Designing an antibody Fv against thioredoxin

Target, thioredoxin from unclassified Candidatus Fermentibacteria: MALRKISGKELPAVTAVTDRFSLVDFSATWCGPCKMLHPVLEQVSGEMPDWDFYEIDIDQNQSEAAQYGIRGVPTLIVFKGGKEIDRLVGFRDKPSLLTQLQAIAFSAP

Starting heavy chain (HC) and light chain (LC), each numbered sequentially: VH: QVQLQESGPGLVKPSETLSLTCTVSGYFIDEDNYWNWIRQPFGKGLEWMGYINYKGITNFNPSLKNRVTISRDTSKNQFSLKLSSVTAADTAVYYCARLDPDTGLAYWGQGTTVTVSS VL: DIQMTQSPSSLSASVGDRVTITCRASQDVYNSLNWYQQKPGKAPKLLIYYTNKLQSGVPSRFSGSGSGTDYTFTISSLQPEDIATYFCQQTFWPDWTFGGGTKLEIK

Modelled complex:
Amino acid sequence: MALRKISGKELPAVTAVTDRFSLVDFSATWCGPCKMLHPVLEQVSGEMPDWDFYEIDIDQNQSEAAQYGIRGVPTLIVFKGGKEIDRLVGFRDKPSLLTQLQAIAFSAP
Amino acid sequence: QVQLQESGPGLVKPSETLSLTCTVSGYFIDEDNYWNWIRQPFGKGLEWMGYINYKGITNFNPSLKNRVTISRDTSKNQFSLKLSSVTAADTAVYYCARLDPDTGLAYWGQGTTVTVSS
Amino acid sequence: DIQMTQSPSSLSASVGDRVTITCRASQDVYNSLNWYQQKPGKAPKLLIYYTNKLQSGVPSRFSGSGSGTDYTFTISSLQPEDIATYFCQQTFWPDWTFGGGTKLEIK
Repeated sequence: MALRKISGKELPAVTAVTDRFSLVDFSATWCGPCKMLHPVLEQVSGEMPDWDFYEIDIDQNQSEAAQYGIRGVPTLIVFKGGKEIDRLVGFRDKPSLLTQLQAIAFSAP
Repeated sequence: QVQLQESGPGLVKPSETLSLTCTVSGYFIDEDNYWNWIRQPFGKGLEWMGYINYKGITNFNPSLKNRVTISRDTSKNQFSLKLSSVTAADTAVYYCARLDPDTGLAYWGQGTTVTVSS
Repeated sequence: DIQMTQSPSSLSASVGDRVTITCRASQDVYNSLNWYQQKPGKAPKLLIYYTNKLQSGVPSRFSGSGSGTDYTFTISSLQPEDIATYFCQQTFWPDWTFGGGTKLEIK
């Protein structure tokens, strides 16, 4: 499944799945590092078909960004069963992101 | 080539509202990007005041949010600043600027000086 | 909000000198840090974005480095036209705070 743009209202429903990890990218169109990260997430999503990948624009979803404690962009939050498992802040390239997401999945309860 | 030009009164009395307009040419303000107001008090550094984006969504510096309004008139390709209840501390050069989302604040107006004095 | 502490506040150097200006953020800004030059009576000019990337048309004597909370701006060989005030800015969160500035003068 490719990277899917969602609204903050959709986030509780799409991240509630108990059998899959979800990664949510909190981003903004003013954010250069977010633009650099987008193609990385597209590539990673193709290599991790067992995960679901989403993007939320913080300018259009300001209350949800505050609710999840977003204090800068990009911020990636990993969910499973509606619960935040971990978060990654800032840009990283594809090898680093793959390694970090695999480590998160290995260590998750 | 994007050009920005500030306009408005250079003198404002204390407790009144400061009102400035930025006229944009070479780009449509409702098509893309973020349209900013930044000020520089005399002898001090730069302070970001707020933006209005291409969809009309605004965001303001928390230290000023109760006093700042930013609006736009897309038919004139202009965006405007209002700062209420001004004091001498609001005396500054006021700049409008366009954000380049790939880099930063790359396009600035010339700036306009506003003096708050009775 | 993210506070940016810039040092020194003023600096005097000779033509040809290596000049270094530092900027410290109150929290990690993940390399989302820009540098601007402001000559007297003019608007700021973007020189460096995302820590170390040169804006188009900016001479290669200007550079930036850093990570985490600590960032550095360098002029490798100071030129007479570099008389200006220099500002850092964090762009990680949209309070977009600037450093207090460094006024650079030629001896």

All structures and binding outcomes here are computed predictions, and none comes from an assay.

1. The first candidate carries LC F92->A in CDR-L3. The phenylalanine lies against target R71, G72, V73 and V89, and its backbone hydrogen-bonds to that of V73. How does predicted binding shift, if at all, from the starting design, our initial reference? It shifts sharply downward. The candidate cannot be placed reliably on the target, so there are no new contacts to interpret. A methyl group probably supplies too little nonpolar surface to seat this loop.

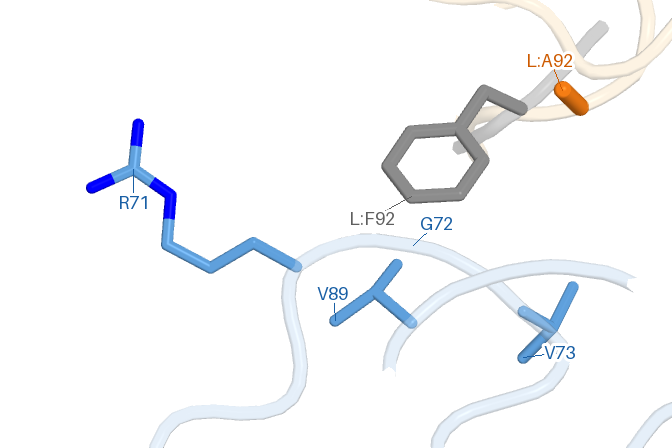
LC F92->A beside target R71, G72, V73 and V89, with the old side chain gray, the new one orange and target residues blue. Each close-up shows one of several predicted models, with close polar atoms joined by dashes; the text follows the consensus of the predictions, so the two can differ.

2. HC Y34, in CDR-H1, hydrogen-bonds to target T29 and D59 and rests against W30 and D59. Would you estimate that HC Y34->F strengthens, weakens or preserves binding? It weakens binding, by this estimate, and the tyrosine stays. Phenylalanine touches target T29 and W30, but the hydrogen bonds and the contact with D59 are gone. Since the two side chains differ only by a hydroxyl, those polar interactions likely account for the loss.

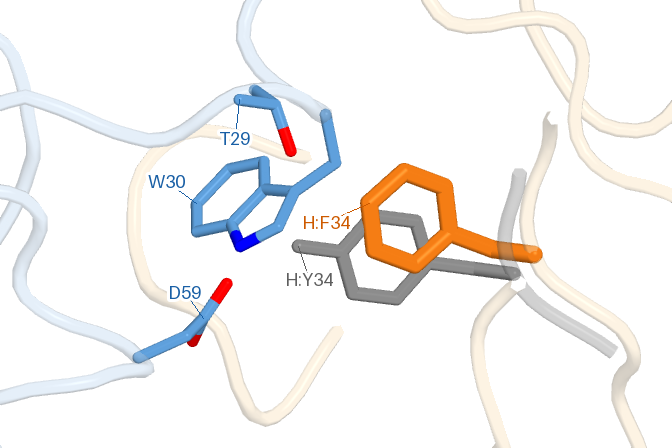
HC Y34->F with target T29, W30 and D59.

3. The replacement LC S32->L enlarges a CDR-L1 residue that only grazes target P33. How does this candidate fare against the reference? It is predicted to fare far worse, and is dropped. No dependable bound arrangement emerges, which leaves the cause uncertain. A plausible reading is that serine occupies a space too tight for a branched leucine. A residue that makes little contact does not necessarily have room to grow.

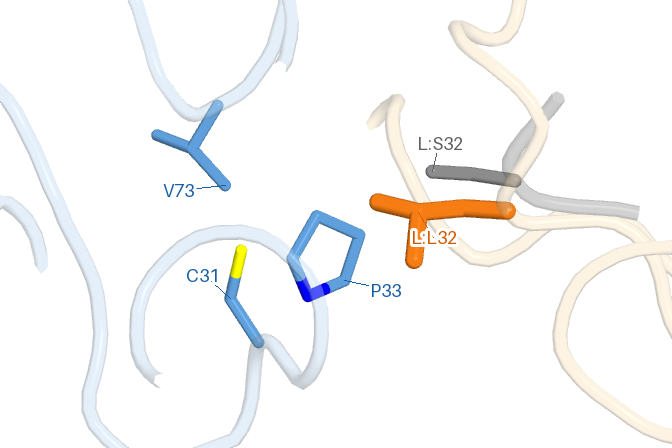
LC S32->L, laid onto the earlier design's pose, with target C31, P33 and V73.

4. LC W96, in CDR-L3, sits against target W30. Which way, if any, does LC W96->L move predicted binding? It moves steeply downward, and the reference is unchanged. The modelled complex is too uncertain to show what leucine touches. Target W30 is also met by HC Y34, L99 and P101 and by LC P94, so the large indole of LC W96 probably completes an enclosure that leucine would leave partly open.

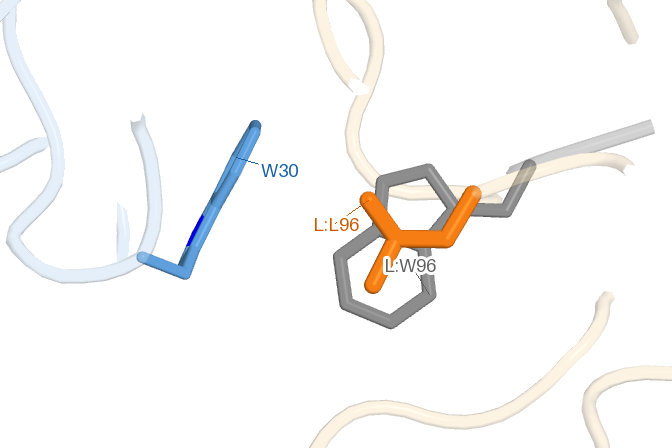
LC W96->L with target W30.

5. HC K55, in CDR-H2, makes only glancing contact with target Q60. What is your best estimate for HC K55->Q: stronger binding, weaker or the same? Much stronger, by this prediction, and the candidate becomes the reference. The new glutamine hydrogen-bonds to target Q60. Its neutral amide can both donate and accept hydrogen bonds, which likely suits another glutamine better than the long, charged lysine does.

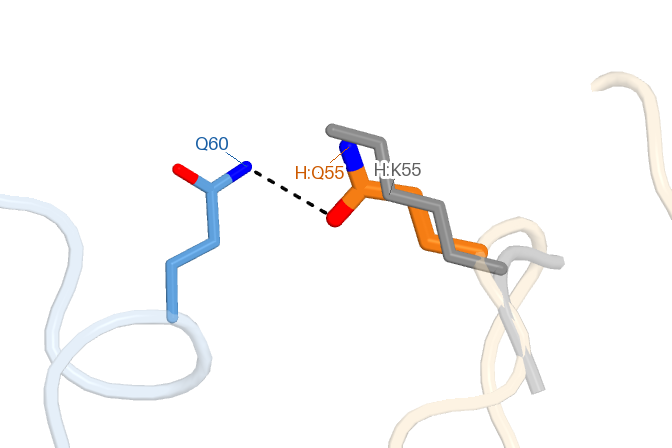
HC K55->Q with target Q60.

6. With HC Q55 carried forward, this candidate adds LC Y50->Q in CDR-L2, where the tyrosine leans on P33 and M36 in a target helix. How does it compare with the reference? It fares worse in the prediction and is set aside. Glutamine touches target G32 and P33 but no longer reaches M36. Proline and methionine present a nonpolar surface, which a broad aromatic ring presumably covers better than a narrow polar side chain.

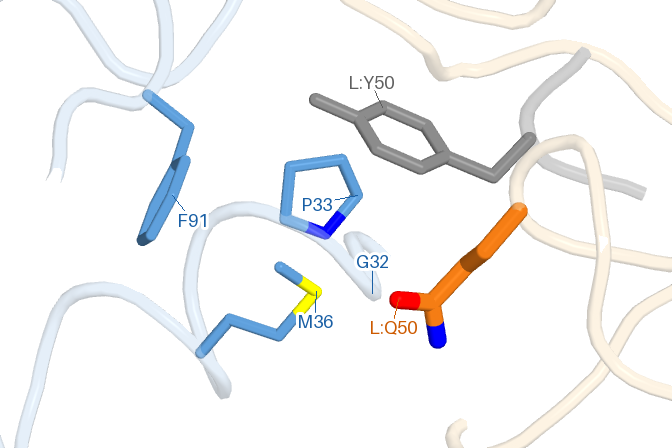
LC Y50->Q with target G32, P33, M36 and F91.

7. In the reference, LC F92 contacts target G72, V73 and V89 and keeps its backbone hydrogen bond with V73. Does LC F92->Y shift computed binding, and in which direction? It shifts it far downward, so phenylalanine remains. The prediction settles on no trustworthy complex, and contacts therefore cannot explain the result. The only addition is a hydroxyl, which may be forced into nonpolar surroundings where it gives up water without finding a partner.

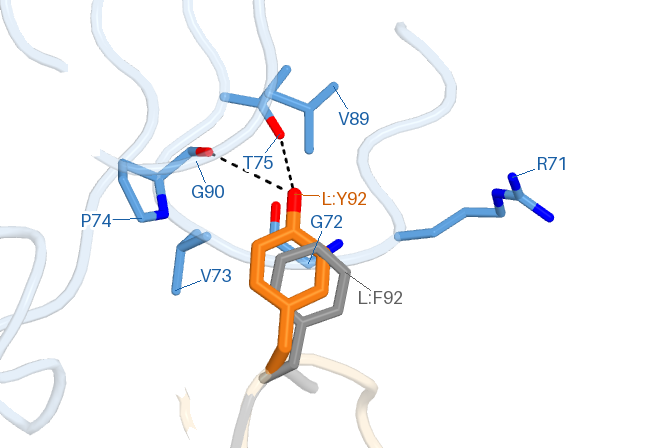
LC F92->Y with target R71 through T75, V89 and G90.

8. HC Q55->I puts a branched hydrocarbon in place of the glutamine that hydrogen-bonds to target Q60. Is binding expected to strengthen, weaken or hold? It weakens, by this estimate, and glutamine is kept. Isoleucine merely brushes target Q60, and its side chain cannot form a hydrogen bond. Lysine also made little contact here, which suggests that glutamine helps through its polar pairing, beyond simply removing a positive charge.

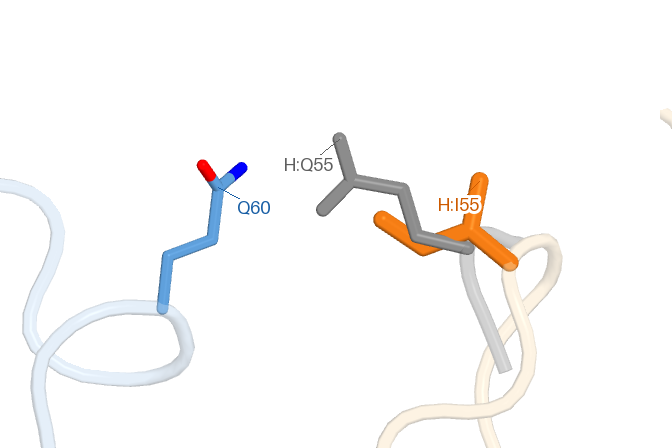
HC Q55->I with target Q60.

9. LC F92->W places a larger ring system where phenylalanine meets target G72, V73 and V89 and bonds to the V73 backbone. How does this candidate fare beside the reference? It is predicted to fare worse and is not adopted. Tryptophan spreads over target G72, V73, P74, V89 and G90, but the backbone hydrogen bond disappears. Its bulk may push the two backbones out of alignment, a cost that the wider contact apparently does not repay.

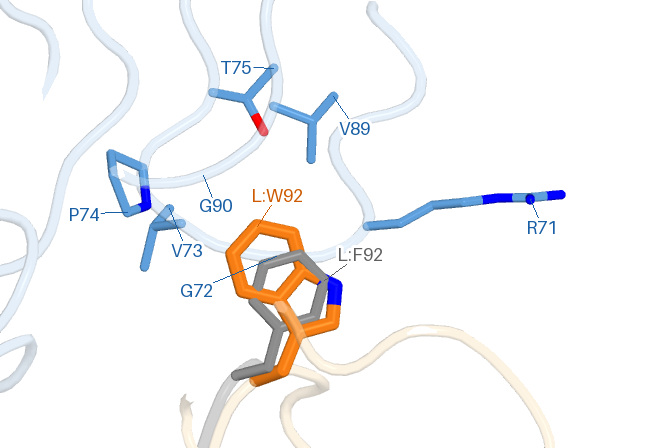
LC F92->W with target R71 through T75, V89 and G90.

10. LC F92->Q exchanges the same ring, with its contacts to target G72, V73 and V89, for a flexible amide. What shift in binding, if any, would you expect? The predicted shift is a large one downward, and the reference stands. Glutamine keeps the backbone-to-backbone hydrogen bond with target V73 and also bonds to that backbone through its side chain, yet the nonpolar contacts are lost. Hydrogen bonding seems a poor substitute for hydrophobic contact at this site.

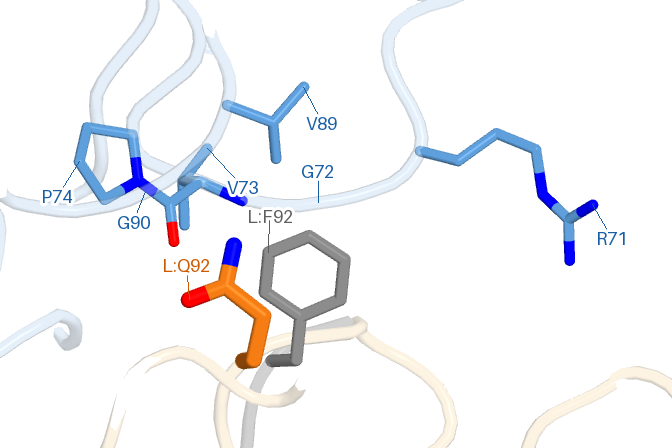
LC F92->Q with target R71 through P74, V89 and G90.

11. LC F92->L sets a smaller, branched aliphatic side chain where the ring touches target G72, V73 and V89. By your estimate, does it strengthen, weaken or preserve binding? It strengthens predicted binding, and the reference now carries both HC Q55 and LC L92. Leucine nestles against target G72 and retains the backbone hydrogen bond with V73, while neighboring LC W93 gains contact with V73. A compact nonpolar residue may let the loop settle more closely, even though its own side chain touches less of the target.

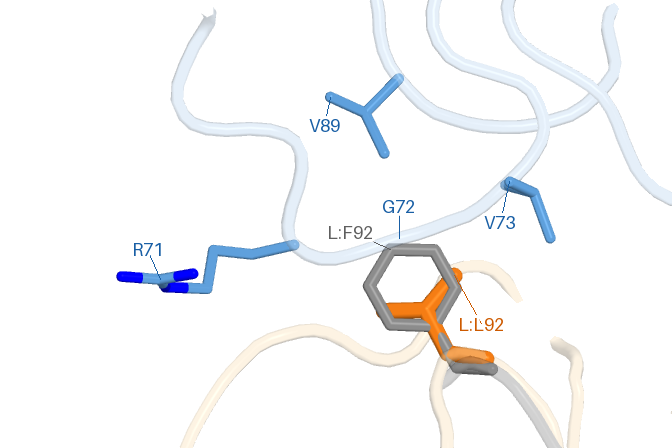
LC F92->L with target R71, G72, V73 and V89.

12. LC Y50 still covers target P33 and M36. How does a candidate with LC Y50->S fare against the updated reference? It fares worse, as modelled, and tyrosine is retained. Serine makes no consistent contact with the target, probably because it is too short to reach the helix. Both serine and glutamine give up target M36, which supports the inference that this position benefits from the reach and nonpolar face of the ring.

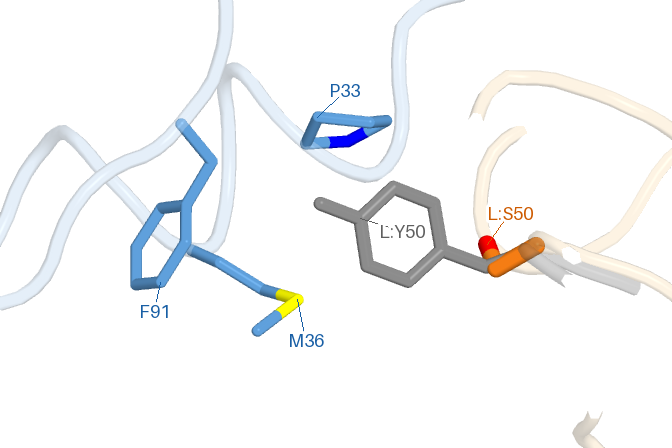
LC Y50->S with target P33, M36 and F91.

13. LC W93, in CDR-L3, spans the target loop residues I58, I70, R71, G72 and V73. How does predicted binding shift, if at all, with LC W93->L? It falls a long way, and the replacement is discarded. Leucine holds on to target R71 alone. The broad, flat indole appears to bridge separate stretches of the target chain, and leucine, although also hydrophobic, lacks the area to do so.

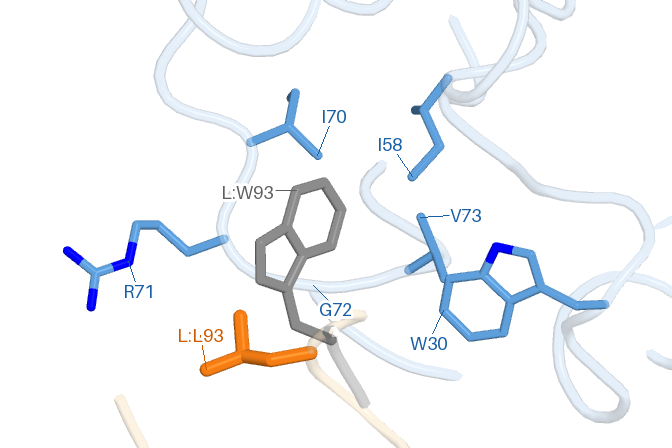
LC W93->L with target W30, I58 and I70 through V73.

14. LC W96->L is now tried with HC Q55 and LC L92 present, the tryptophan still resting on target W30. In this setting, would you estimate stronger, weaker or preserved binding? Far weaker, by this estimate, so LC W96 stays. As with candidate 4, no credible placement on the target is found. The same result in both backgrounds suggests that gains elsewhere cannot make up for removing this ring from beside target W30.

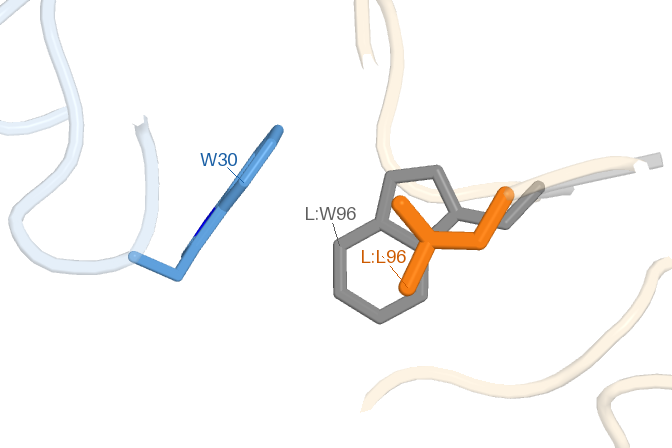
LC W96->L in the current reference, with target W30.

15. HC Y54->P puts proline into CDR-H2 in place of a tyrosine that just skims target T29. How does the candidate fare relative to the reference? It is predicted to fare about equally, and the reference is kept. Proline has no lasting target contact, and the adjacent HC Q55 loses its hydrogen bond to target Q60. The tyrosine seems to contribute little, but the contacts do not explain why losing that bond carries no evident cost. The bond may be only part of what HC Q55 offers.

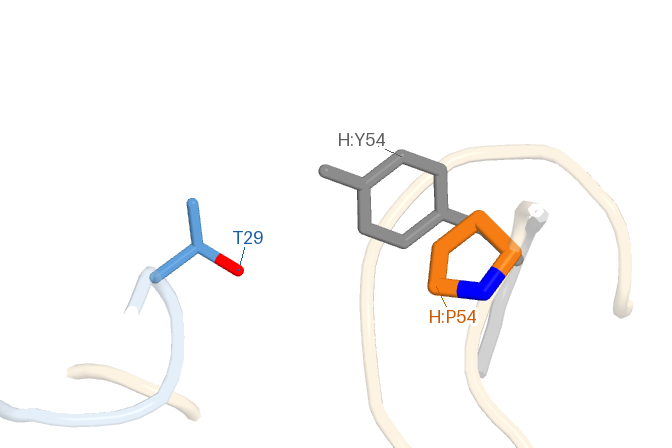
HC Y54->P with target T29.

16. LC L92 touches target G72 and shares a backbone hydrogen bond with V73. Where does LC L92->M take computed binding: up, down or nowhere? Down, by a wide margin, and leucine remains. Methionine keeps the bond and contacts target G72 and V73, but LC W93 loses its contact with V73, and HC Y51 no longer lies against target D59. The longer, unbranched chain may take space from LC W93 and tilt the binder enough to disturb the heavy chain's fit.

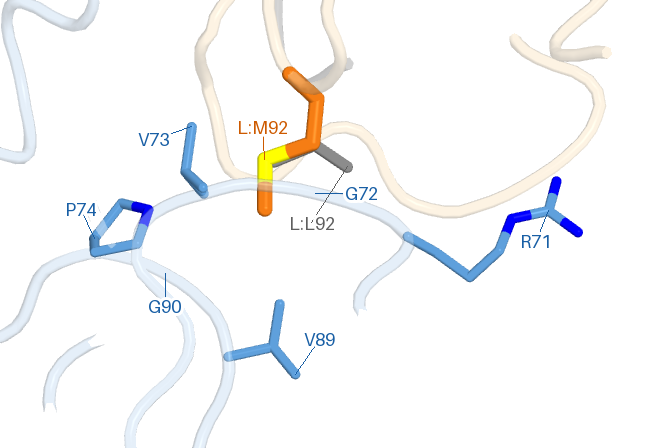
LC L92->M with target R71 through P74, V89 and G90.

The best design overall is candidate 11, which combines HC K55->Q with LC F92->L. It is predicted to bind much better than the starting design, and its interface is modelled with confidence.

Its sequence: VH: QVQLQESGPGLVKPSETLSLTCTVSGYFIDEDNYWNWIRQPFGKGLEWMGYINYQGITNFNPSLKNRVTISRDTSKNQFSLKLSSVTAADTAVYYCARLDPDTGLAYWGQGTTVTVSS VL: DIQMTQSPSSLSASVGDRVTITCRASQDVYNSLNWYQQKPGKAPKLLIYYTNKLQSGVPSRFSGSGSGTDYTFTISSLQPEDIATYFCQQTLWPDWTFGGGTKLEIK

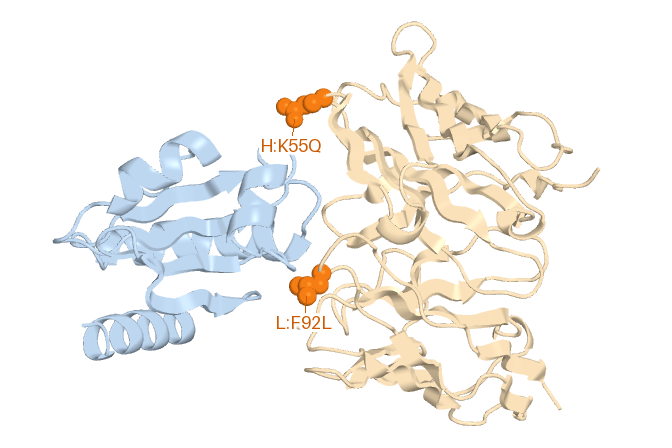
The whole final complex, with the target pale blue, the binder pale orange and the changed side chains, HC Q55 and LC L92, as orange spheres.

Against this thioredoxin, the predictions favor large aromatic side chains on the nonpolar surfaces: LC W96 beside target W30, LC W93 across target I58 and I70 through V73, and LC Y50 over target P33 and M36. At LC 92 they favor a compact, branched hydrophobic residue that keeps the backbone hydrogen bond to target V73. Leucine does best there, while alanine, glutamine, methionine, tyrosine and tryptophan all lose ground.

On the heavy chain, the predictions favor polar partners for polar target residues: the hydroxyl of HC Y34 for T29 and D59, and glutamine at HC 55 for Q60. HC Y54 appears more dispensable. The final model also has HC Y51 hydrogen-bonded to target W30 and D59, HC L99 and P101 against target W30, and a salt bridge from HC D102 to target K35, though no candidate tests those positions.

The predictions argue against shrinking the light chain's contacting tryptophans, making LC 50 smaller and more polar, putting a bulky residue such as leucine at LC 32, or removing the hydrogen-bonding groups at HC 34 and HC 55. They favor a side chain that fits with its neighbors over one that simply touches more of the target.